# Side-chain substitutions in a nanobody directed at a Rothia helix-turn-helix protein

The starting design was a nanobody (VHH) modelled with all three of its binding loops, CDR1 to CDR3, against a DNA-binding helix-turn-helix protein from Rothia. Every structure and binding outcome described here was computed, not measured.

Target sequence: MENGSAHKDWEHEFGASVAIFSALAHPLRLAIAHHLVERPHSVSELHSCLGISQPLASHHLRILREAHVIEGQQQGRATIYSLKDHHISHIVTDVHAHTKEQS

Starting nanobody: EVQLVESGGGLVQPGGSLRLSCAASGFTLSMWYMSWVRQAPGKGLEWIGVIFGGGNAYYNPSLKSLVTISRDNSKNTLYLQMNSLRAEDTATYYCARVVGWSSSGGGYRFDIWGQGTTVTVSS

The predicted pose of the binder on its target:
């Protein structure tokens, strides 16, 4: 590959997008994101509705946050998580709808 | 008891600006995605936009240049700023609480609506 990879530097162009898909490539993280399509949730709500421990929920939330899939906002004593933006909502919803139609 | 109350509507001249308010009671606005929707006389509902938990807002592309959605969490109040208003912007404006989204269903779903506030753009 020529040193001119900057002209067609696909790794730089799609790196952030790949990070988002990598963060979503896990059943629990997709389940979390799917709950967040409907509305923001605290970690307490998420670990309860998913039937997992709070440390496990926190672990997956951190992965999602670091990839910019979700963001957290302090509300009193709790951190409230929401999807980062409208585009993430579309991705999560459309993938789920696609797979339900294929079954 | 969950309630949304819009205010700030009225008569405005073409080219004017107006800010609508939506006061929420019975729930915390920042715990929900919120939307503005309007209905012109004799027409169907038109989605204006949505605001996410972090304060990022997304708009109907046809209205994006005319409106701004914001939120003041300390007042539990949602706002719609409208600029460069035209006669075609005459409508009843509603705030609504989002409970889902579906691309196959063509948009957001809402469970709680305000009563609406009427904006009339006329010389």
């Amino acid at each position: 590959m020529e040193n001119g990879s900057a002209h067609k530097d696909w790794e730089h162009e799609f790196g952030a997008s790949v990070a988002i898909f990598s963060a979503l490539a896990h059943p629990l993280r997709l389940a979390i994101a799917h709950h967040l399509v409907e509305r923001p949730h605290s970690v307490s709500e998420l670990h309860s509705c998913l039937g997992i421990s709070q440390p496990l929920a926190s672990h997956h939330l951190r992965i999602l946050r670091e990839a910019h899939v979700i963001e957290g906002q302090q509300q009193g004593r709790a951190t409230i998580y929401s999807l980062k933006d409208h585009h993430i909502s579309h991705i999560v919803t459309d993938v789920h709808a696609h797979t339900k139609e294929q079954s | 008891e969950v309630q949304l109350v819009e205010s700030g509507g009225g008569l405005v001249q073409p080219g004017g600006s107006l800010r609508l308010s939506c006061a929420a009671s019975g729930f915390t606005l920042s715990m929900w995605y919120m939307s503005w929707v309007r209905q012109a006389p004799g027409k169907g509902l038109e989605w204006i936009g949505v605001i996410f938990g972090g304060g990022n807002a997304y708009y109907n592309p046809s209205l994006k240049s005319l409106v701004t959605i914001s939120r003041d969490n300390s007042k539990n109040t949602l706002y719609l700023q409208m600029n460069s208003l035209r006669a075609e912007d005459t409508a009843t404006y509603y705030c609504a609480r989002v409970v889902g989204w579906s691309s196959s269903g063509g948009g957001y779903r809402f469970d709680i609506w305000g009563q609406g506030t009427t904006v009339t753009v006329s010389s």

Residues are numbered sequentially along each chain, not by an antibody convention. In the binder's CDR1, Ser30, Met31 and Trp32 met target Gln75, Ile80 and Arg39, respectively, while Tyr33 hydrogen-bonded to the target backbone. In CDR2, Phe52 and Tyr58 lay against target Asp85 and His86, and the Gly54 backbone bonded to target Glu71. From CDR3, Trp101 and Ser103 reached the target helix carrying His90, Thr93 and Asp94.

Each trial modified the running best, initially this design. Substitutions were carried forward only where stated.

## Trial 1: Trp101→Ile

Binder Trp101, which rested on target His90 and Thr93, was replaced by isoleucine. Relative to the running best, this was predicted to make the interaction stronger, and Ile101 was carried forward.

Isoleucine kept the same partners. Elsewhere, binder Phe52 gained contact with target Ser89, while binder Tyr58 and Ser103 lost their respective interactions with target Asp85 and Asp94. The bulky indole may have fitted this helix awkwardly.

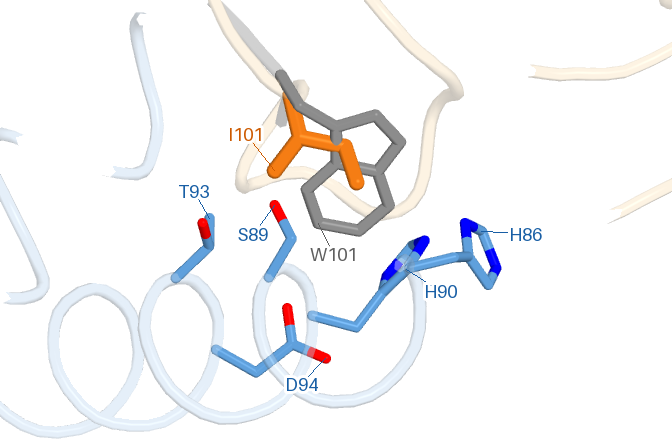
Trp101→Ile near target His90 and Thr93, with the old side chain gray, the new one orange and target residues blue. Each close-up shows one of several predicted models, with close polar atoms joined by dashes; a bond that most other predictions lack is treated as absent in the text.

## Trial 2: Tyr33→Arg

Arginine replaced binder Tyr33, which hydrogen-bonded to the backbone of target Leu36 and Leu83 and lay against Glu38, Arg39, Pro40 and Ser82. The predicted outcome was a large loss of affinity.

The variant could not be placed reliably on the target. A flexible cation probably could not reproduce the ring's packing and hydrogen-bond geometry, particularly beside target Arg39.

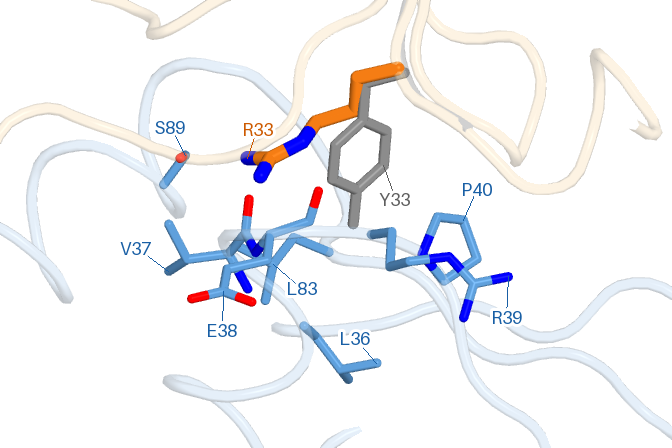
Tyr33→Arg laid onto the earlier pose, with target Leu36, Arg39, Pro40 and Leu83.

## Trial 3: Trp32→Glu, Phe52→Asn and Tyr58→Thr

Three aromatic binder residues became polar. Trp32 had contacted target Arg39, Phe52 had covered target Leu83, Asp85, His86 and Ser89, and Tyr58 had met target His86. Predicted target engagement was greatly reduced relative to the running best.

No dependable binding arrangement emerged. Loss of aromatic surface was a likely cause, although the individual effects could not be separated.

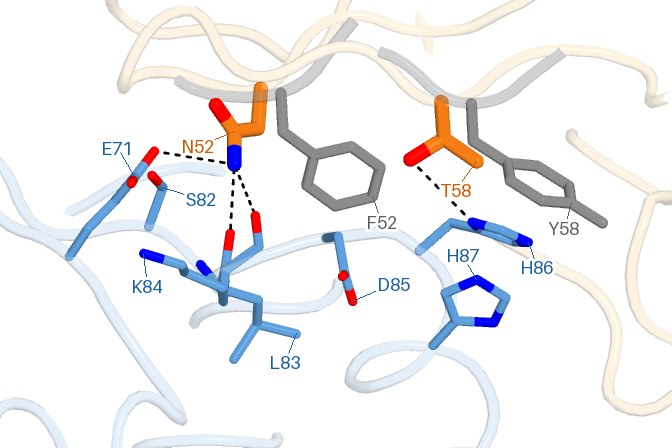
Phe52→Asn and Tyr58→Thr beside target Leu83, Asp85, His86 and His87.

## Trial 4: Met31→Asn

Binder Met31, lying against target Ile80, was shortened to asparagine. Relative to the running best, this weakened the modelled association.

Asn31 only grazed target Arg39, Pro40, Gln75 and Ile80. Binder Ile101 also lost its packing against target His90 and Thr93, as did binder Phe52 against target Ser89. A short amide probably covered the nonpolar Ile80 poorly, loosening the wider interface.

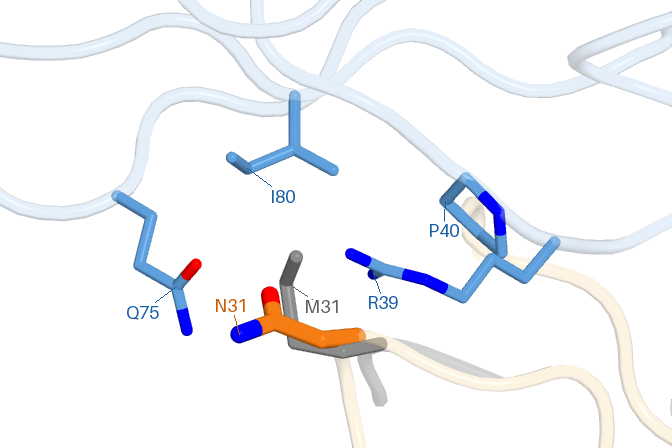
Met31→Asn with target Arg39, Pro40, Gln75 and Ile80.

## Trial 5: Val99→Ile

In CDR3, Val99 made only glancing contact with target Glu38 and was changed to isoleucine. The predicted interaction was neither appreciably stronger nor weaker, and valine was retained.

Ile99 made the same marginal contact, suggesting that the extra carbon found little target surface to cover.

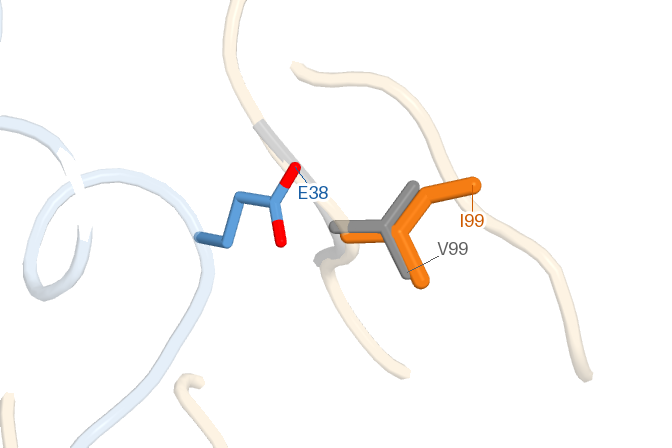
Val99→Ile near target Glu38.

## Trial 6: Tyr58→Leu

Leucine replaced binder Tyr58, whose side chain leaned on target His86. The computed result was a large loss of affinity.

The binder's position became uncertain. Hydrophobicity alone seemed insufficient here, perhaps because a branched side chain lacked the reach and flat face that tyrosine offered the histidine.

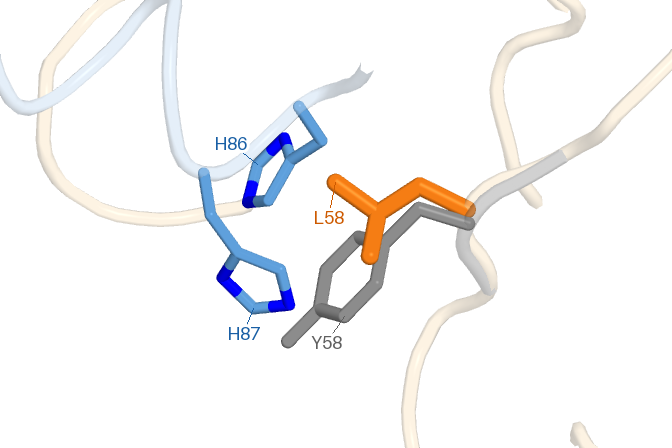
Tyr58→Leu laid onto the earlier pose, beside target His86 and His87.

## Trial 7: Ser30→Thr, Trp32→Asp and Tyr108→Thr

These substitutions spanned CDR1 and CDR3. Ser30 had hydrogen-bonded to target Gln75, Trp32 had rested on target Arg39, and Tyr108 had both packed against and bonded to target His86. Modelled engagement fell far below that of the running best.

No trustworthy complex was obtained. As in trial 3, an acid in place of the tryptophan near target Arg39 did not offset the removal of aromatic rings, but no single substitution could be blamed.

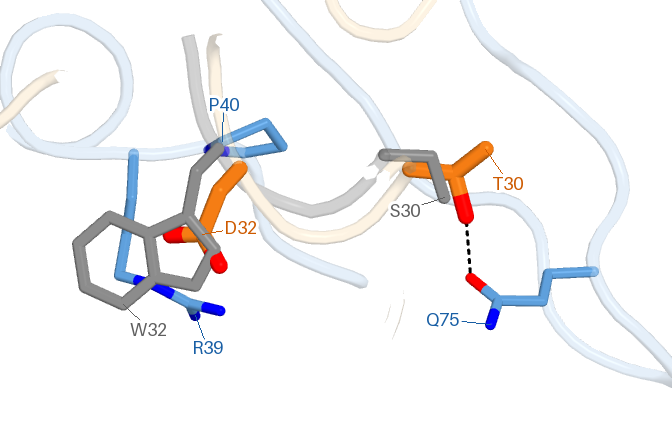
Trp32→Asp and Ser30→Thr with target Arg39, Pro40 and Gln75.

## Trial 8: Met31→Gln, Phe52→Leu and Ile101→Trp

One residue changed in each binding loop. Met31 had touched target Ile80, Phe52 the target patch around Leu83 and His86, and Ile101 target His90 and Thr93. Together the substitutions greatly weakened the predicted association.

The resulting structure was too uncertain to assign contacts. Trial 1 suggested a cost for restoring tryptophan, and the changes at binder positions 31 and 52 may have added to it.

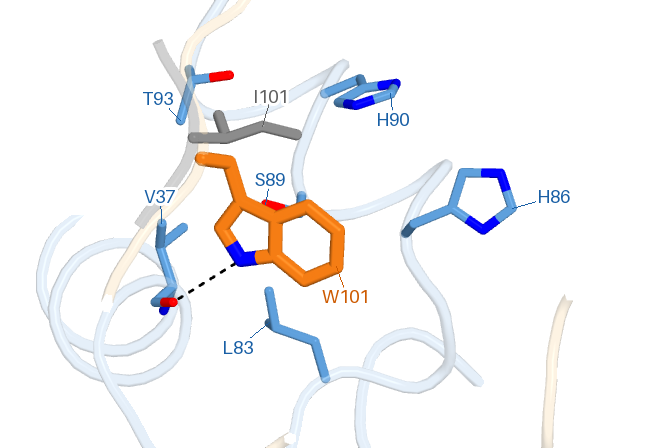
Ile101→Trp among target His86, Ser89, His90 and Thr93.

## Trial 9: Val99→Leu, Ile101→Trp and Ser103→Gly

All three substitutions lay in CDR3. Ile101 had sat against target His90 and Thr93, whereas Val99 only brushed target Glu38, and Ser103 skimmed target Thr93, Asp94 and Ala97. Relative to the running best, the combination made the computed interaction weaker.

Trp101 retained the helix contacts, and Leu99 and Gly103 remained peripheral, but binder Tyr108 lost its hydrogen bond and packing with target His86. The result agreed with trial 1, without isolating tryptophan as the cause.

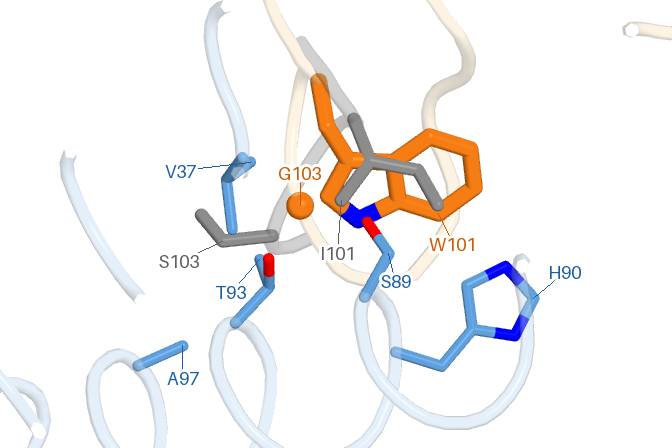
Ile101→Trp and Ser103→Gly with target His90, Thr93 and Ala97.

## Trial 10: Gly106→Leu

Gly106 in CDR3, just within reach of target His90, became leucine. The predicted outcome was a loss of affinity.

Leu106 found no consistent partner on the target. The contacts did little to explain the loss, although the loop may have depended on glycine's backbone freedom.

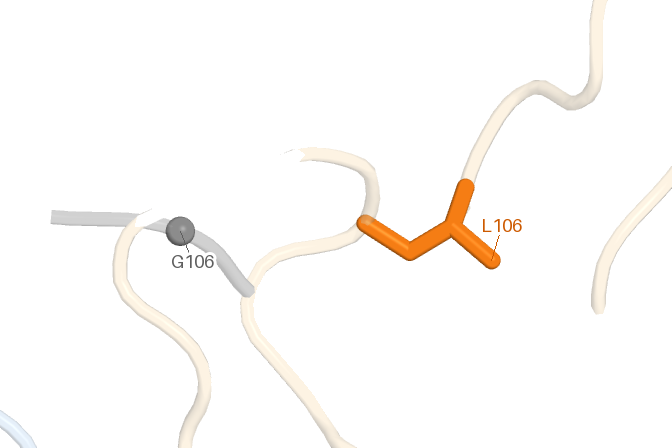
Gly106→Leu with the old binder laid onto the new pose and no target residue close enough to draw.

## Trial 11: Phe52→Tyr

This substitution added a hydroxyl to binder Phe52, which covered target Leu83, Asp85, His86 and Ser89. Predicted engagement improved relative to the running best, and Tyr52 was carried forward.

Tyrosine preserved that packing and added a hydrogen bond to target Ser89. The gain probably came from satisfying a nearby polar group without sacrificing the ring's fit.

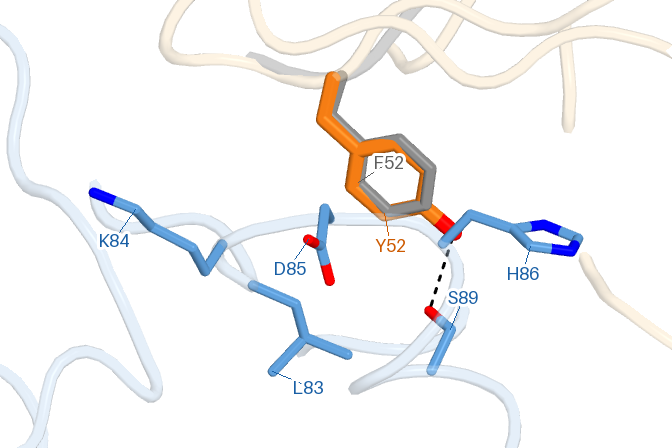
Phe52→Tyr against target Leu83, Asp85, His86 and Ser89.

## Trial 12: Tyr33→Arg

Arginine again replaced binder Tyr33, now with Tyr52 present. Tyr33 had still been bonded to the backbone of target Leu36 and Leu83. Relative to the running best, the substitution greatly weakened the modelled association.

Once more the binder had no well-defined placement. The improvement in CDR2 apparently could not compensate for losing this CDR1 anchor.

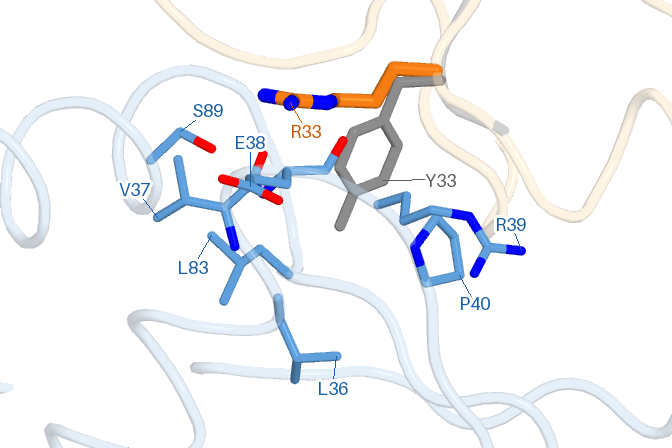
Tyr33→Arg superimposed on the earlier pose, with target Leu36, Glu38, Arg39 and Leu83.

## Trial 13: Gly54→Ser

Serine replaced binder Gly54, which by now only lightly touched target Glu71, Gln73 and Ser82. This was predicted to make the interaction weaker.

Ser54 packed against target Glu71 and hydrogen-bonded to it through both backbone and side chain, while binder Tyr58 regained target Asp85. However, binder Asn56 lost its bond to the target Lys84 backbone, and binder Tyr52 and Tyr58 lost packing with target Ser89 and His87, respectively. The local gains seemed to come at the expense of the rest of CDR2.

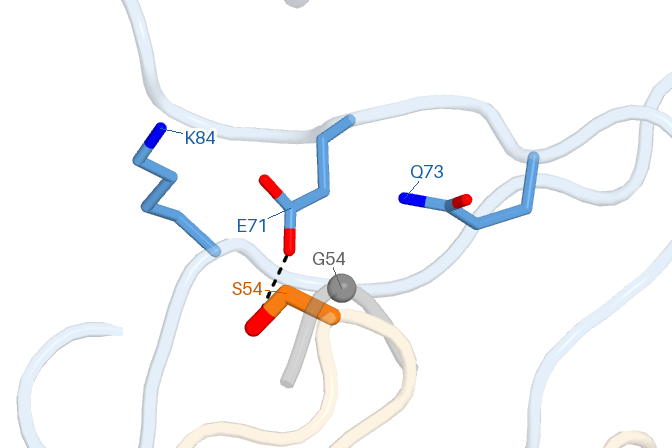
Gly54→Ser with target Glu71, Gln73 and Lys84.

## Trial 14: Asn56→Gln

Binder Asn56, hydrogen-bonded to target Glu71 and the backbone of Lys84, was lengthened to glutamine. The computed outcome was a loss of affinity.

Gln56 lost those bonds and merely brushed target Lys84 and Asp85, and binder Tyr52 lost packing with target Ser89. The extra methylene probably moved the amide out of bonding position.

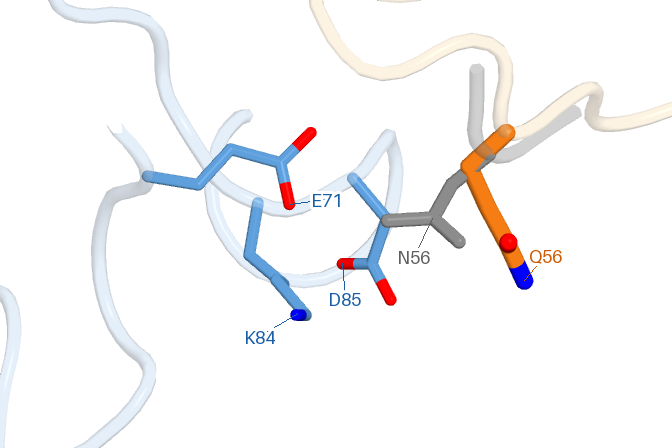
Asn56→Gln with target Glu71, Lys84 and Asp85.

## Trial 15: Met31→Trp, Val99→Asn and Ile101→Met

Before these substitutions, binder Met31 lay on target Gln75 and Ile80, binder Val99 grazed target Glu38, and binder Ile101 met target His90 and Thr93. Modelled engagement improved relative to the running best, and all three were carried forward.

Trp31 kept methionine's partners and extended to target His41 and Ser42. Met101 added target Ser89, whereas Asn99 stayed marginal. Broader packing at binder positions 31 and 101 was a plausible explanation, but no contribution was isolated.

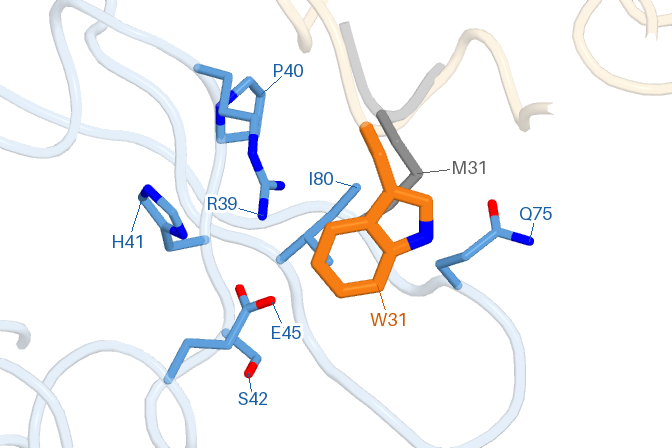
Met31→Trp with target His41, Ser42, Gln75 and Ile80.

## Trial 16: Met101→Tyr

Tyrosine replaced binder Met101, which lay along target Ser89, His90 and Thr93. Relative to the running best, this strengthened the predicted association, and Tyr101 was kept.

Tyr101 packed against target His86, Ser89 and His90 and hydrogen-bonded to His90. Binder Ser103 also gained packing with target His90 and hydrogen bonds to target Thr93 and the Asp94 backbone. A single ring with a polar tip may have suited this polar helix face and helped seat the neighbouring loop residues.

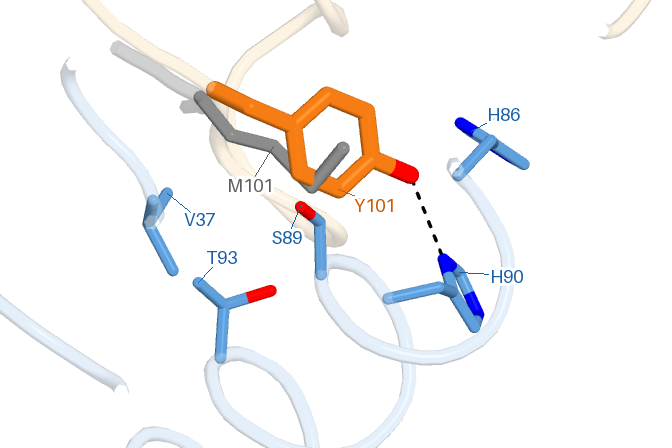
Met101→Tyr with target His86, Ser89, His90 and Thr93.

## The final design and the target's preferences

The best design overall came from trial 16. It differed from the start by Met31→Trp, Phe52→Tyr, Val99→Asn and Trp101→Tyr. Its interface was confidently modelled, and its predicted binding was far better than that of the starting design.

Final nanobody: EVQLVESGGGLVQPGGSLRLSCAASGFTLSWWYMSWVRQAPGKGLEWIGVIYGGGNAYYNPSLKSLVTISRDNSKNTLYLQMNSLRAEDTATYYCARVNGYSSSGGGYRFDIWGQGTTVTVSS

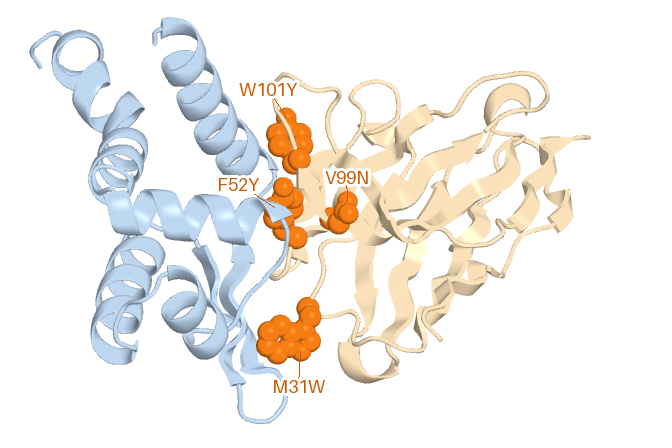
The final complex, with the target pale blue, the binder pale orange and side chains that differ from the start as orange spheres.

The predictions favored aromatic side chains, especially those that also formed hydrogen bonds. Binder Tyr33 reached the backbone of target Leu36 and Leu83, binder Tyr52 bonded to target Ser89, and binder Tyr101 bonded to target His90. Binder Tyr58 supplied a ring against target His86 and His87 that leucine could not replace. Binder Trp31, Trp32 and Tyr108 covered target Ile80, Arg39 and His86, respectively, although the evidence for these three came from combined substitutions.

Between the rings, the predictions favored small binder residues: glycine at 54 and 106, and asparagine at 56 to meet the target Lys84 backbone. Binder Ser30 and Ser103 supplied further hydrogen bonds but were never varied alone, and position 99 appeared to matter little. The changes to avoid, on this computed evidence, were arginine at 33, a short amide at 31, tryptophan at 101, extra bulk at 54, 56 or 106, and the removal of several aromatic rings at once.